User: Which surface of the periplasmic mercury ion-binding protein from Burkholderiales does this nanobody cover?

Target: MKSLAILLGALAITAGAHAATDRSVILQVSNMTCATCPIAVRMSLEKVPGVESAKVDFKTKLAVVRFDSAKTTQEALMKATADAGFPSTLKRVQ

Starting nanobody: EVQLVESGGGLVQAGGSLRLSCVASGITLSNNFMAWYRQPPGNERDWVATISSSNTFYADSVKGRFTVSRDNAKNTLYLQMNSLEPEDTATYYCWDNGRGIWGQGTLVTVSS

The predicted pose of the binder on its target:
């Protein structure tokens, strides 16, 4: 049946678009020494206007942050974690 | 002490214009990543416009009607609002992204 091929083609076309200002960054986060520290780091990032998502991994000490570059900067993200007690540095910009 | 103070809000008829000002003290605004947000009655704060060192960005709902600018000599951020509609009624806030600080807000009411 040909309907399966049409669905796969339509999904592939639409899934490839990014907004011109969508960015992501990986932050290496210091001071994550407690089981609840990832929650505090994530909350510090999520309250920055323009952050779309923040995912924090306790084992790797990394935060993966998606954001709108029209609304915020990677420097503001690092300041937010630092102000919460968790200094961070850029690991990778995407 | 770092402070942002908005002014220039008021009552205006639909189709009218207002210019909002945000005066900074304790910091300089030149090259800062600054933004205007607005909070309609009973709603969340919505992004309106951003000015960075080299770029401006606008929400789709205000594009072509609003212009963000700054005057470094006066340490002031501006929002020129033209062709105002009742849907533009909100408290308007100045935001310094780098410092993570808000102003107190200035109310704009657009009547039909």
């Amino acid at each position: 049946m040909k309907s399966l091929a049409i669905l796969l083609g339509a999904l592939a076309i639409t899934a490839g678009a990014h907004a011109a200002t969508d960015r992501s960054v990986i932050l290496q986060v210091s001071n994550m020494t407690c089981a609840t520290c990832p929650i505090a780091v994530r909350m510090s990032l999520e309250k920055v206007p323009g952050v779309e998502s923040a995912k924090v991994d306790f084992k790797t000490k990394l935060a993966v942050v998606r954001f709108d570059s029209a609304k915020t900067t990677q420097e503001a993200l690092m300041k937010a974690t630092a102000d919460a007690g968790f200094p961070s540095t850029l690991k990778r910009v995407q | 002490e770092v402070q942002l103070v908005e002014s220039g809000g008021g009552l205006v008829q639909a189709g009218g214009s207002l210019r909002l000002s945000c005066v900074a003290s304790g910091i300089t605004l030149s090259n800062n990543f600054m933004a205007w947000y607005r909070q309609p009655p009973g709603n969340e704060r919505d992004w309106v416009a951003t000015i960075s060192s080299s770029n401006t960005f606008y929400a789709d709902s205000v594009k072509g009607r609003f212009t963000v600018s700054r005057d470094n000599a006066k340490n002031t951020l501006y929002l020129q609002m033209n062709s105002l509609e009742p849907e533009d009624t909100a408290t308007y806030y100045c935001w310094d992204n780098g410092r993570g600080i808000w102003g107190q807000g200035t109310l704009v009411t657009v009547s039909s």

Expert: Mainly two loops. Numbering each chain sequentially, the target's Pro49 meets the binder's framework residues Tyr37 and Trp102, plus Trp95 in CDR3. The target's Ala70 to Thr73 stretch meets the binder's Phe33, Trp47, Thr50, Phe57 and Asn97. All structures and outcomes here are computed, not measured.

User: Is a mutant with Phe33 to Tyr, Thr50 to Asp and Trp95 to Arg predicted to bind more tightly than this baseline?

Expert: No, far less tightly. Originally, Phe33 lies against target Ala70 through Thr73, Thr50 hydrogen-bonds to the Ala70 backbone, and Trp95 covers Pro49. The mutant has no reliable placement. Putting charges at two uncharged contacts may be costly, but no change is isolated.

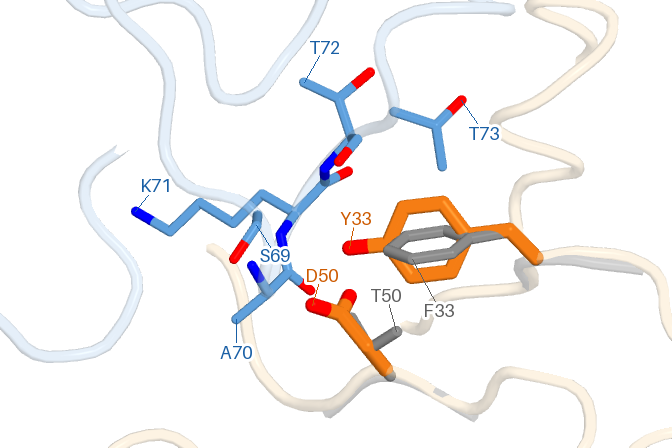
Phe33 to Tyr and Thr50 to Asp overlaid on the baseline pose near target Ser69 to Thr73, with old side chains gray, new ones orange and target residues blue. Each close-up shows one of several predicted models, with close polar atoms joined by dashes; the description keeps to bonds found in a majority of the models.

User: Tell me what Phe33 to Tyr, Thr50 to Ile and Phe57 to Thr do to predicted affinity.

Expert: They lower it sharply, leaving the docking uncertain. Ile cannot make Thr50's side-chain hydrogen bond, and Thr offers target Ala70 less surface than Phe57's ring. Either could matter.

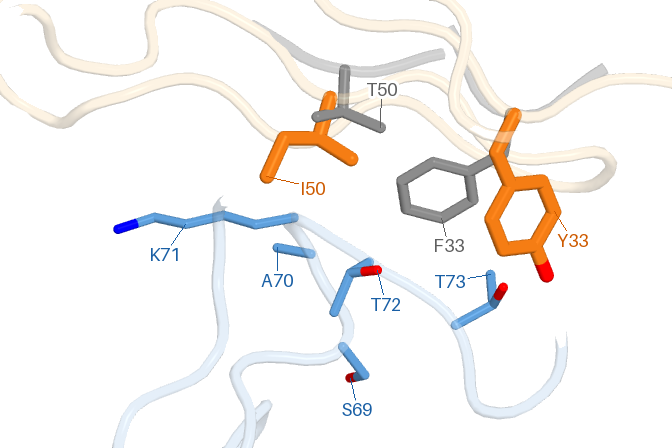
Phe33 to Tyr and Thr50 to Ile overlaid on the baseline pose near target Ser69 to Thr73.

User: After Arg99 to Tyr, does the modelled binder hold on more or less avidly?

Expert: Much less avidly, it seems. Arg99, in CDR3, only grazes target Lys79, yet the mutant has no dependable pose. That faint contact doesn't explain the loss.

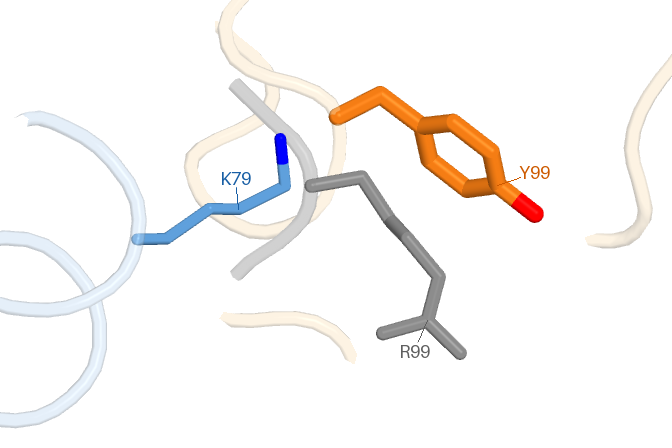
Arg99 to Tyr beside target Lys79.

User: Can Thr50 to Ala be regarded as beneficial for predicted engagement?

Expert: No, it is strongly detrimental. This CDR2 threonine both touches target Ala70 and bonds to its backbone. Ala removes the hydroxyl and some bulk, and either loss might explain why no clear pose remains.

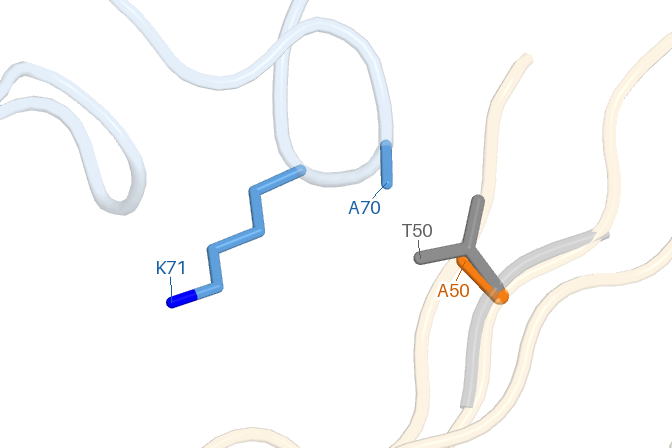
Thr50 to Ala overlaid on the baseline pose near target Ala70 and Lys71.

User: Should the Asn97 to Glu mutant bind more tightly than the baseline?

Expert: No, it is predicted to bind far less tightly. Asn97, in CDR3, hydrogen-bonds to target Thr72 and Thr73. Glu is longer, charged and unable to donate hydrogen bonds, which may be why its placement is unresolved.

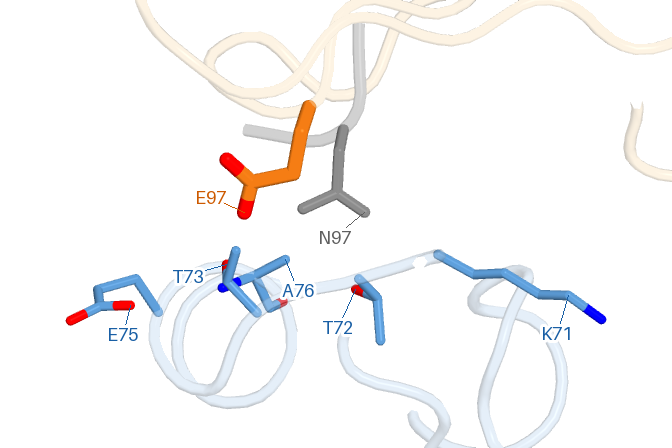
Asn97 to Glu overlaid on the baseline pose near target Lys71 to Thr73, Glu75 and Ala76.

User: What does Gly98 to Asp do to computed affinity?

Expert: It leaves it about unchanged. Both residues merely brush target Lys79, so the added negative charge apparently finds no useful partner. The baseline keeps Gly98.

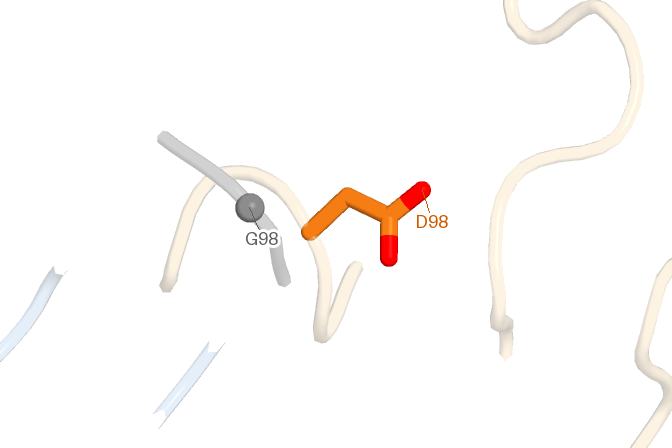
Gly98 to Asp, with no target residue close enough to draw.

User: After Thr50 to Ile, Gly98 to Ile and Arg99 to Phe, is binding more or less avid?

Expert: Far less avid, by prediction, with no trustworthy pose. Thr50's hydroxyl goes, while two CDR3 positions that only skim target Lys79 become hydrophobic. Their effects can't be separated.

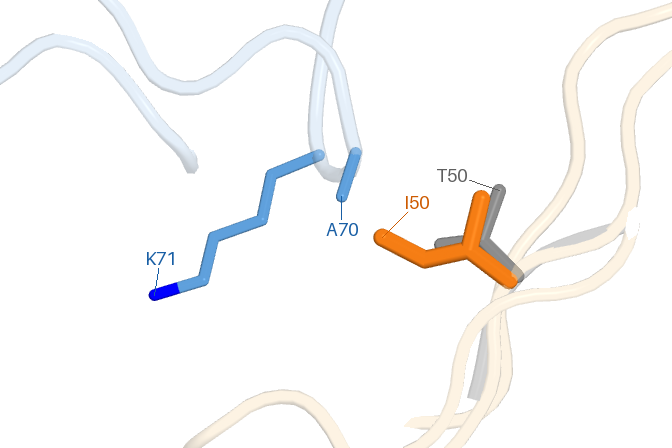
Thr50 to Ile overlaid on the baseline pose near target Ala70 and Lys71.

User: Is Thr50 to Val expected to help engagement?

Expert: No, it is predicted to hurt badly, and the docking becomes uncertain. Val nearly matches threonine's shape but has a methyl in place of the hydroxyl. Together with the Ala mutant, this suggests that the hydrogen bond to target Ala70 matters more than filling the space.

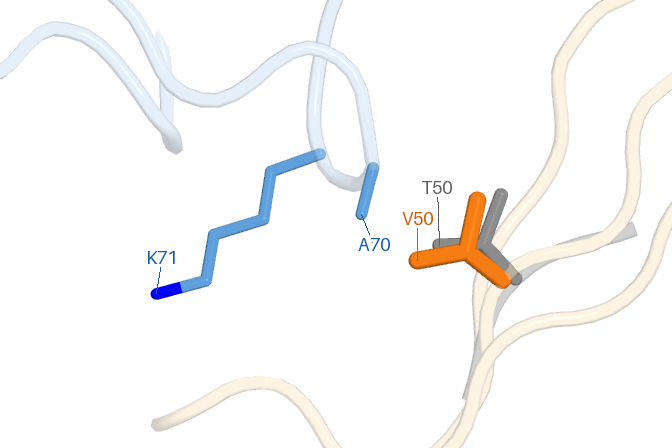
Thr50 to Val overlaid on the baseline pose near target Ala70 and Lys71.

User: Do Phe33 to Pro, Asn97 to Glu and Arg99 to Ala tighten predicted binding?

Expert: No, they weaken it greatly, and the binder finds no settled position. The ring against target Ala70 through Thr73 goes, along with the amide bonding to Thr72 and Thr73. Glu97 is damaging alone, so this says little about the other changes.

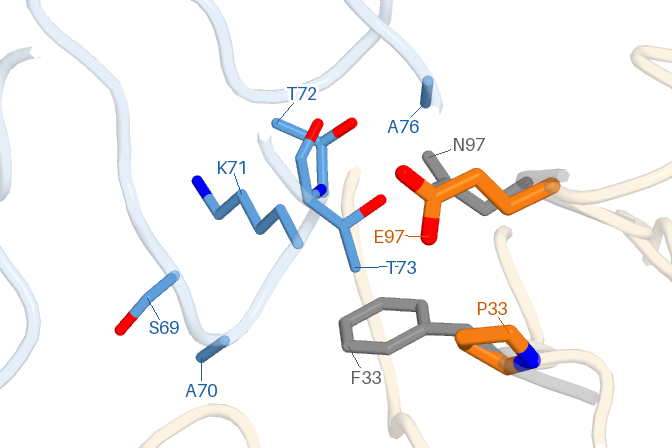
Asn97 to Glu and Phe33 to Pro overlaid on the baseline pose near target Ser69 to Thr73 and Ala76.

User: Tell me what Asn97 to Arg does to modelled affinity.

Expert: It lowers it steeply, again without a reliable pose. Since both charges fare poorly, target Thr72 and Thr73 probably suit a short, neutral amide better than a long, charged side chain.

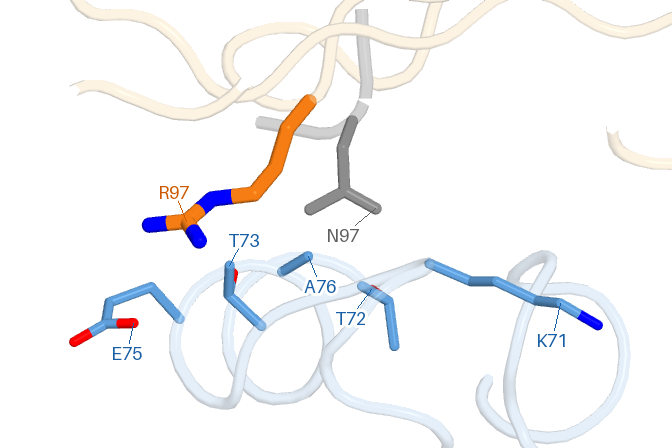
Asn97 to Arg overlaid on the baseline pose near target Lys71 to Thr73, Glu75 and Ala76.

User: After Arg99 to Val, is the binder more or less avid?

Expert: Much less, the prediction suggests, with its placement in doubt. As with Tyr, the slight contact with target Lys79 offers no explanation. Perhaps this position prefers a flexible, polar residue to an aromatic or greasy one.

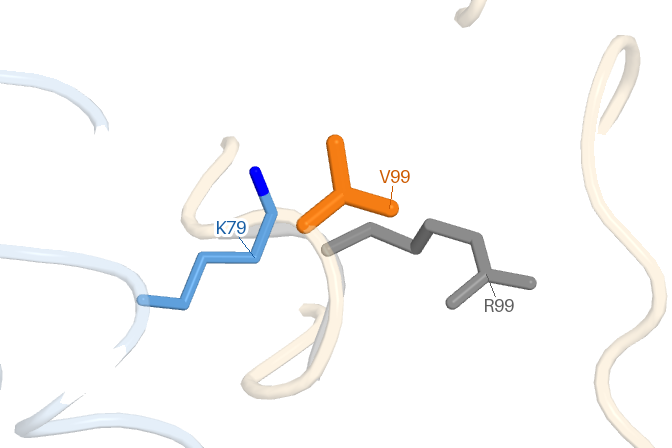
Arg99 to Val beside target Lys79.

User: Can Thr50 to Trp, Phe57 to Met and Asn97 to Thr be considered beneficial?

Expert: No, they are computed to be very detrimental, and no convincing pose emerges. They replace the binder's hydrogen-bonding partners for target Ala70, Thr72 and Thr73, and Trp may crowd Ala70. The individual costs are unknown.

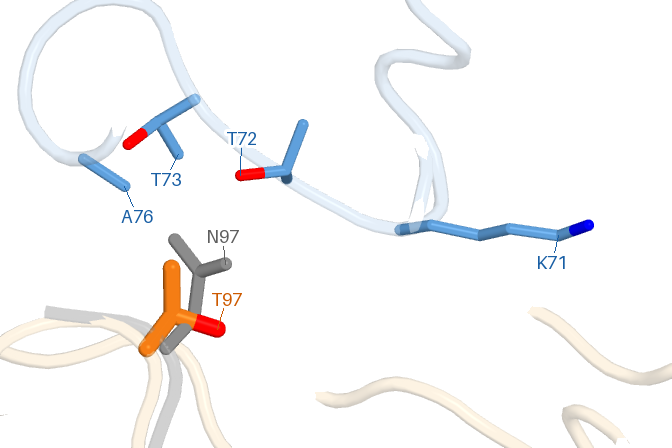
Asn97 to Thr overlaid on the baseline pose near target Lys71 to Thr73 and Ala76.

User: Does the mutant with Leu29 to Ile, Phe57 to Tyr and Arg99 to Asn bind more tightly than the baseline?

Expert: Yes, more tightly in the prediction. Tyr57 keeps a ring on target Ala70 and also reaches Thr21, though that contact doesn't persist in later models. Position 29, in CDR1, has no consistent target contact either way, and Asn99, still polar, grazes Lys79 as Arg did. No single change can take the credit, and all three enter the new baseline.

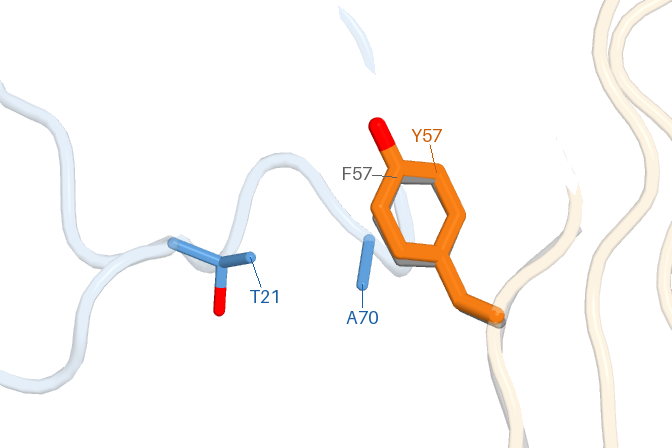
Phe57 to Tyr beside target Thr21 and Ala70.

User: What does Gly100 to Leu do to predicted affinity?

Expert: It raises it. Gly100, in CDR3, makes no lasting contact, whereas Leu nestles against Ala76, Lys79 and Ala80 on a target helix. The alanine methyls and the lysine's hydrocarbon stem plausibly form a nonpolar seat for it. Leu100 joins the baseline.

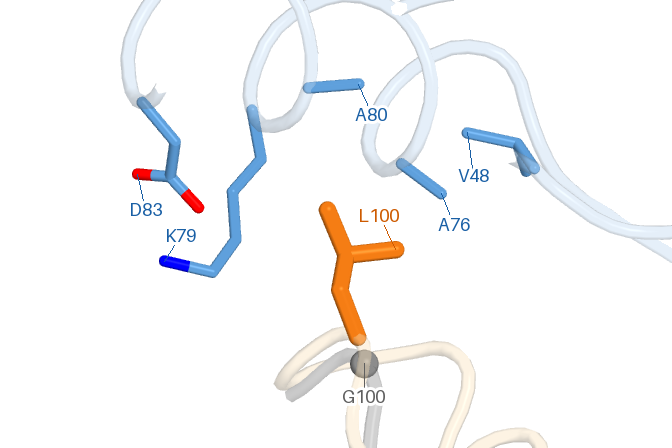
Gly100 to Leu among target Val48, Ala76, Lys79, Ala80 and Asp83.

User: After Phe33 to Tyr, Ser52 to Tyr and Gly98 to Thr, is binding more or less avid?

Expert: Less avid, the model indicates. Tyr33 keeps the ring's contacts and adds a hydrogen bond to the target's Ser69 backbone. Position 52 still has no stable contact, and position 98 still skims Lys79. However, binder Asn97 loses its bond to Thr73, and Leu100 loses touch with Ala76. Those losses may outweigh the new bond, so the baseline stands.

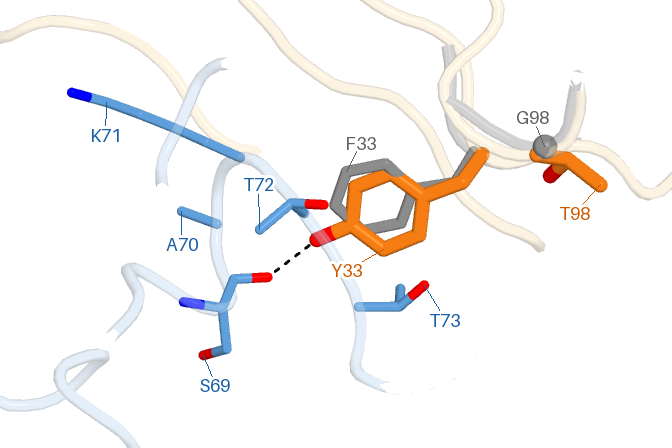
Phe33 to Tyr and Gly98 to Thr, with target Ser69 to Thr73.

User: Are Phe33 to Val, Tyr57 to Asn and Gly98 to Asp beneficial for predicted engagement?

Expert: No, they are detrimental. Phe33 spans target Ala70 through Thr73, but Val only brushes Thr73. Asn57 still meets Ala70 and Asp98 grazes Lys79, while binder Thr50 no longer sits snugly against Ala70. Losing the ring at 33 is a likely cause, though it isn't isolated.

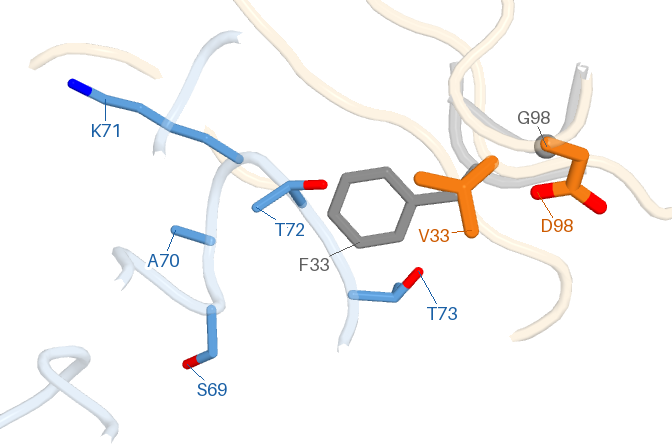
Phe33 to Val and Gly98 to Asp, with target Ser69 to Thr73.

User: Which design is best overall, and what does this target want?

Expert: The best carries Leu29 to Ile, Phe57 to Tyr, Arg99 to Asn and Gly100 to Leu. It is predicted to bind far better than the start, with a confidently modelled interface.

Final nanobody: EVQLVESGGGLVQAGGSLRLSCVASGITISNNFMAWYRQPPGNERDWVATISSSNTYYADSVKGRFTVSRDNAKNTLYLQMNSLEPEDTATYYCWDNGNLIWGQGTLVTVSS

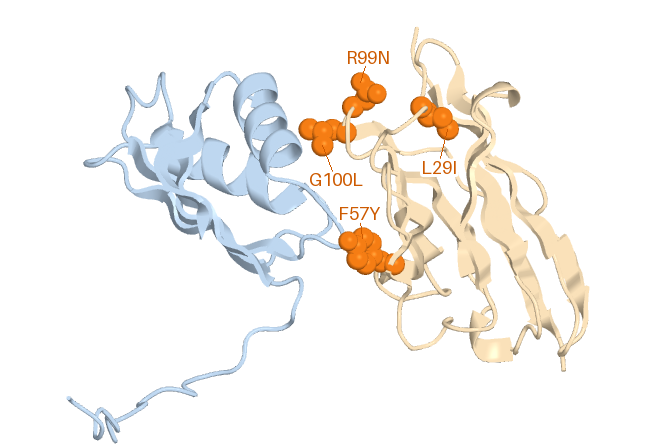
The final complex, with the target pale blue, the binder pale orange and changed side chains as orange spheres.

The predictions favor small, neutral hydrogen-bonding side chains facing the target's Ala70 to Thr73 loop: Thr50 for the Ala70 backbone, and Asn97 for Thr72 and Thr73. Binder aromatics surround them at 33, 47 and 57, while Tyr37, Trp95 and Trp102 cover target Pro49, although none of these rings is tested alone. Leu at 100 extends the interface onto the nonpolar patch of the target helix.

They disfavor removing the binder's hydroxyl at 50, placing long, charged residues at 97, putting Tyr or Val at 99 and, less certainly, shrinking the ring at 33.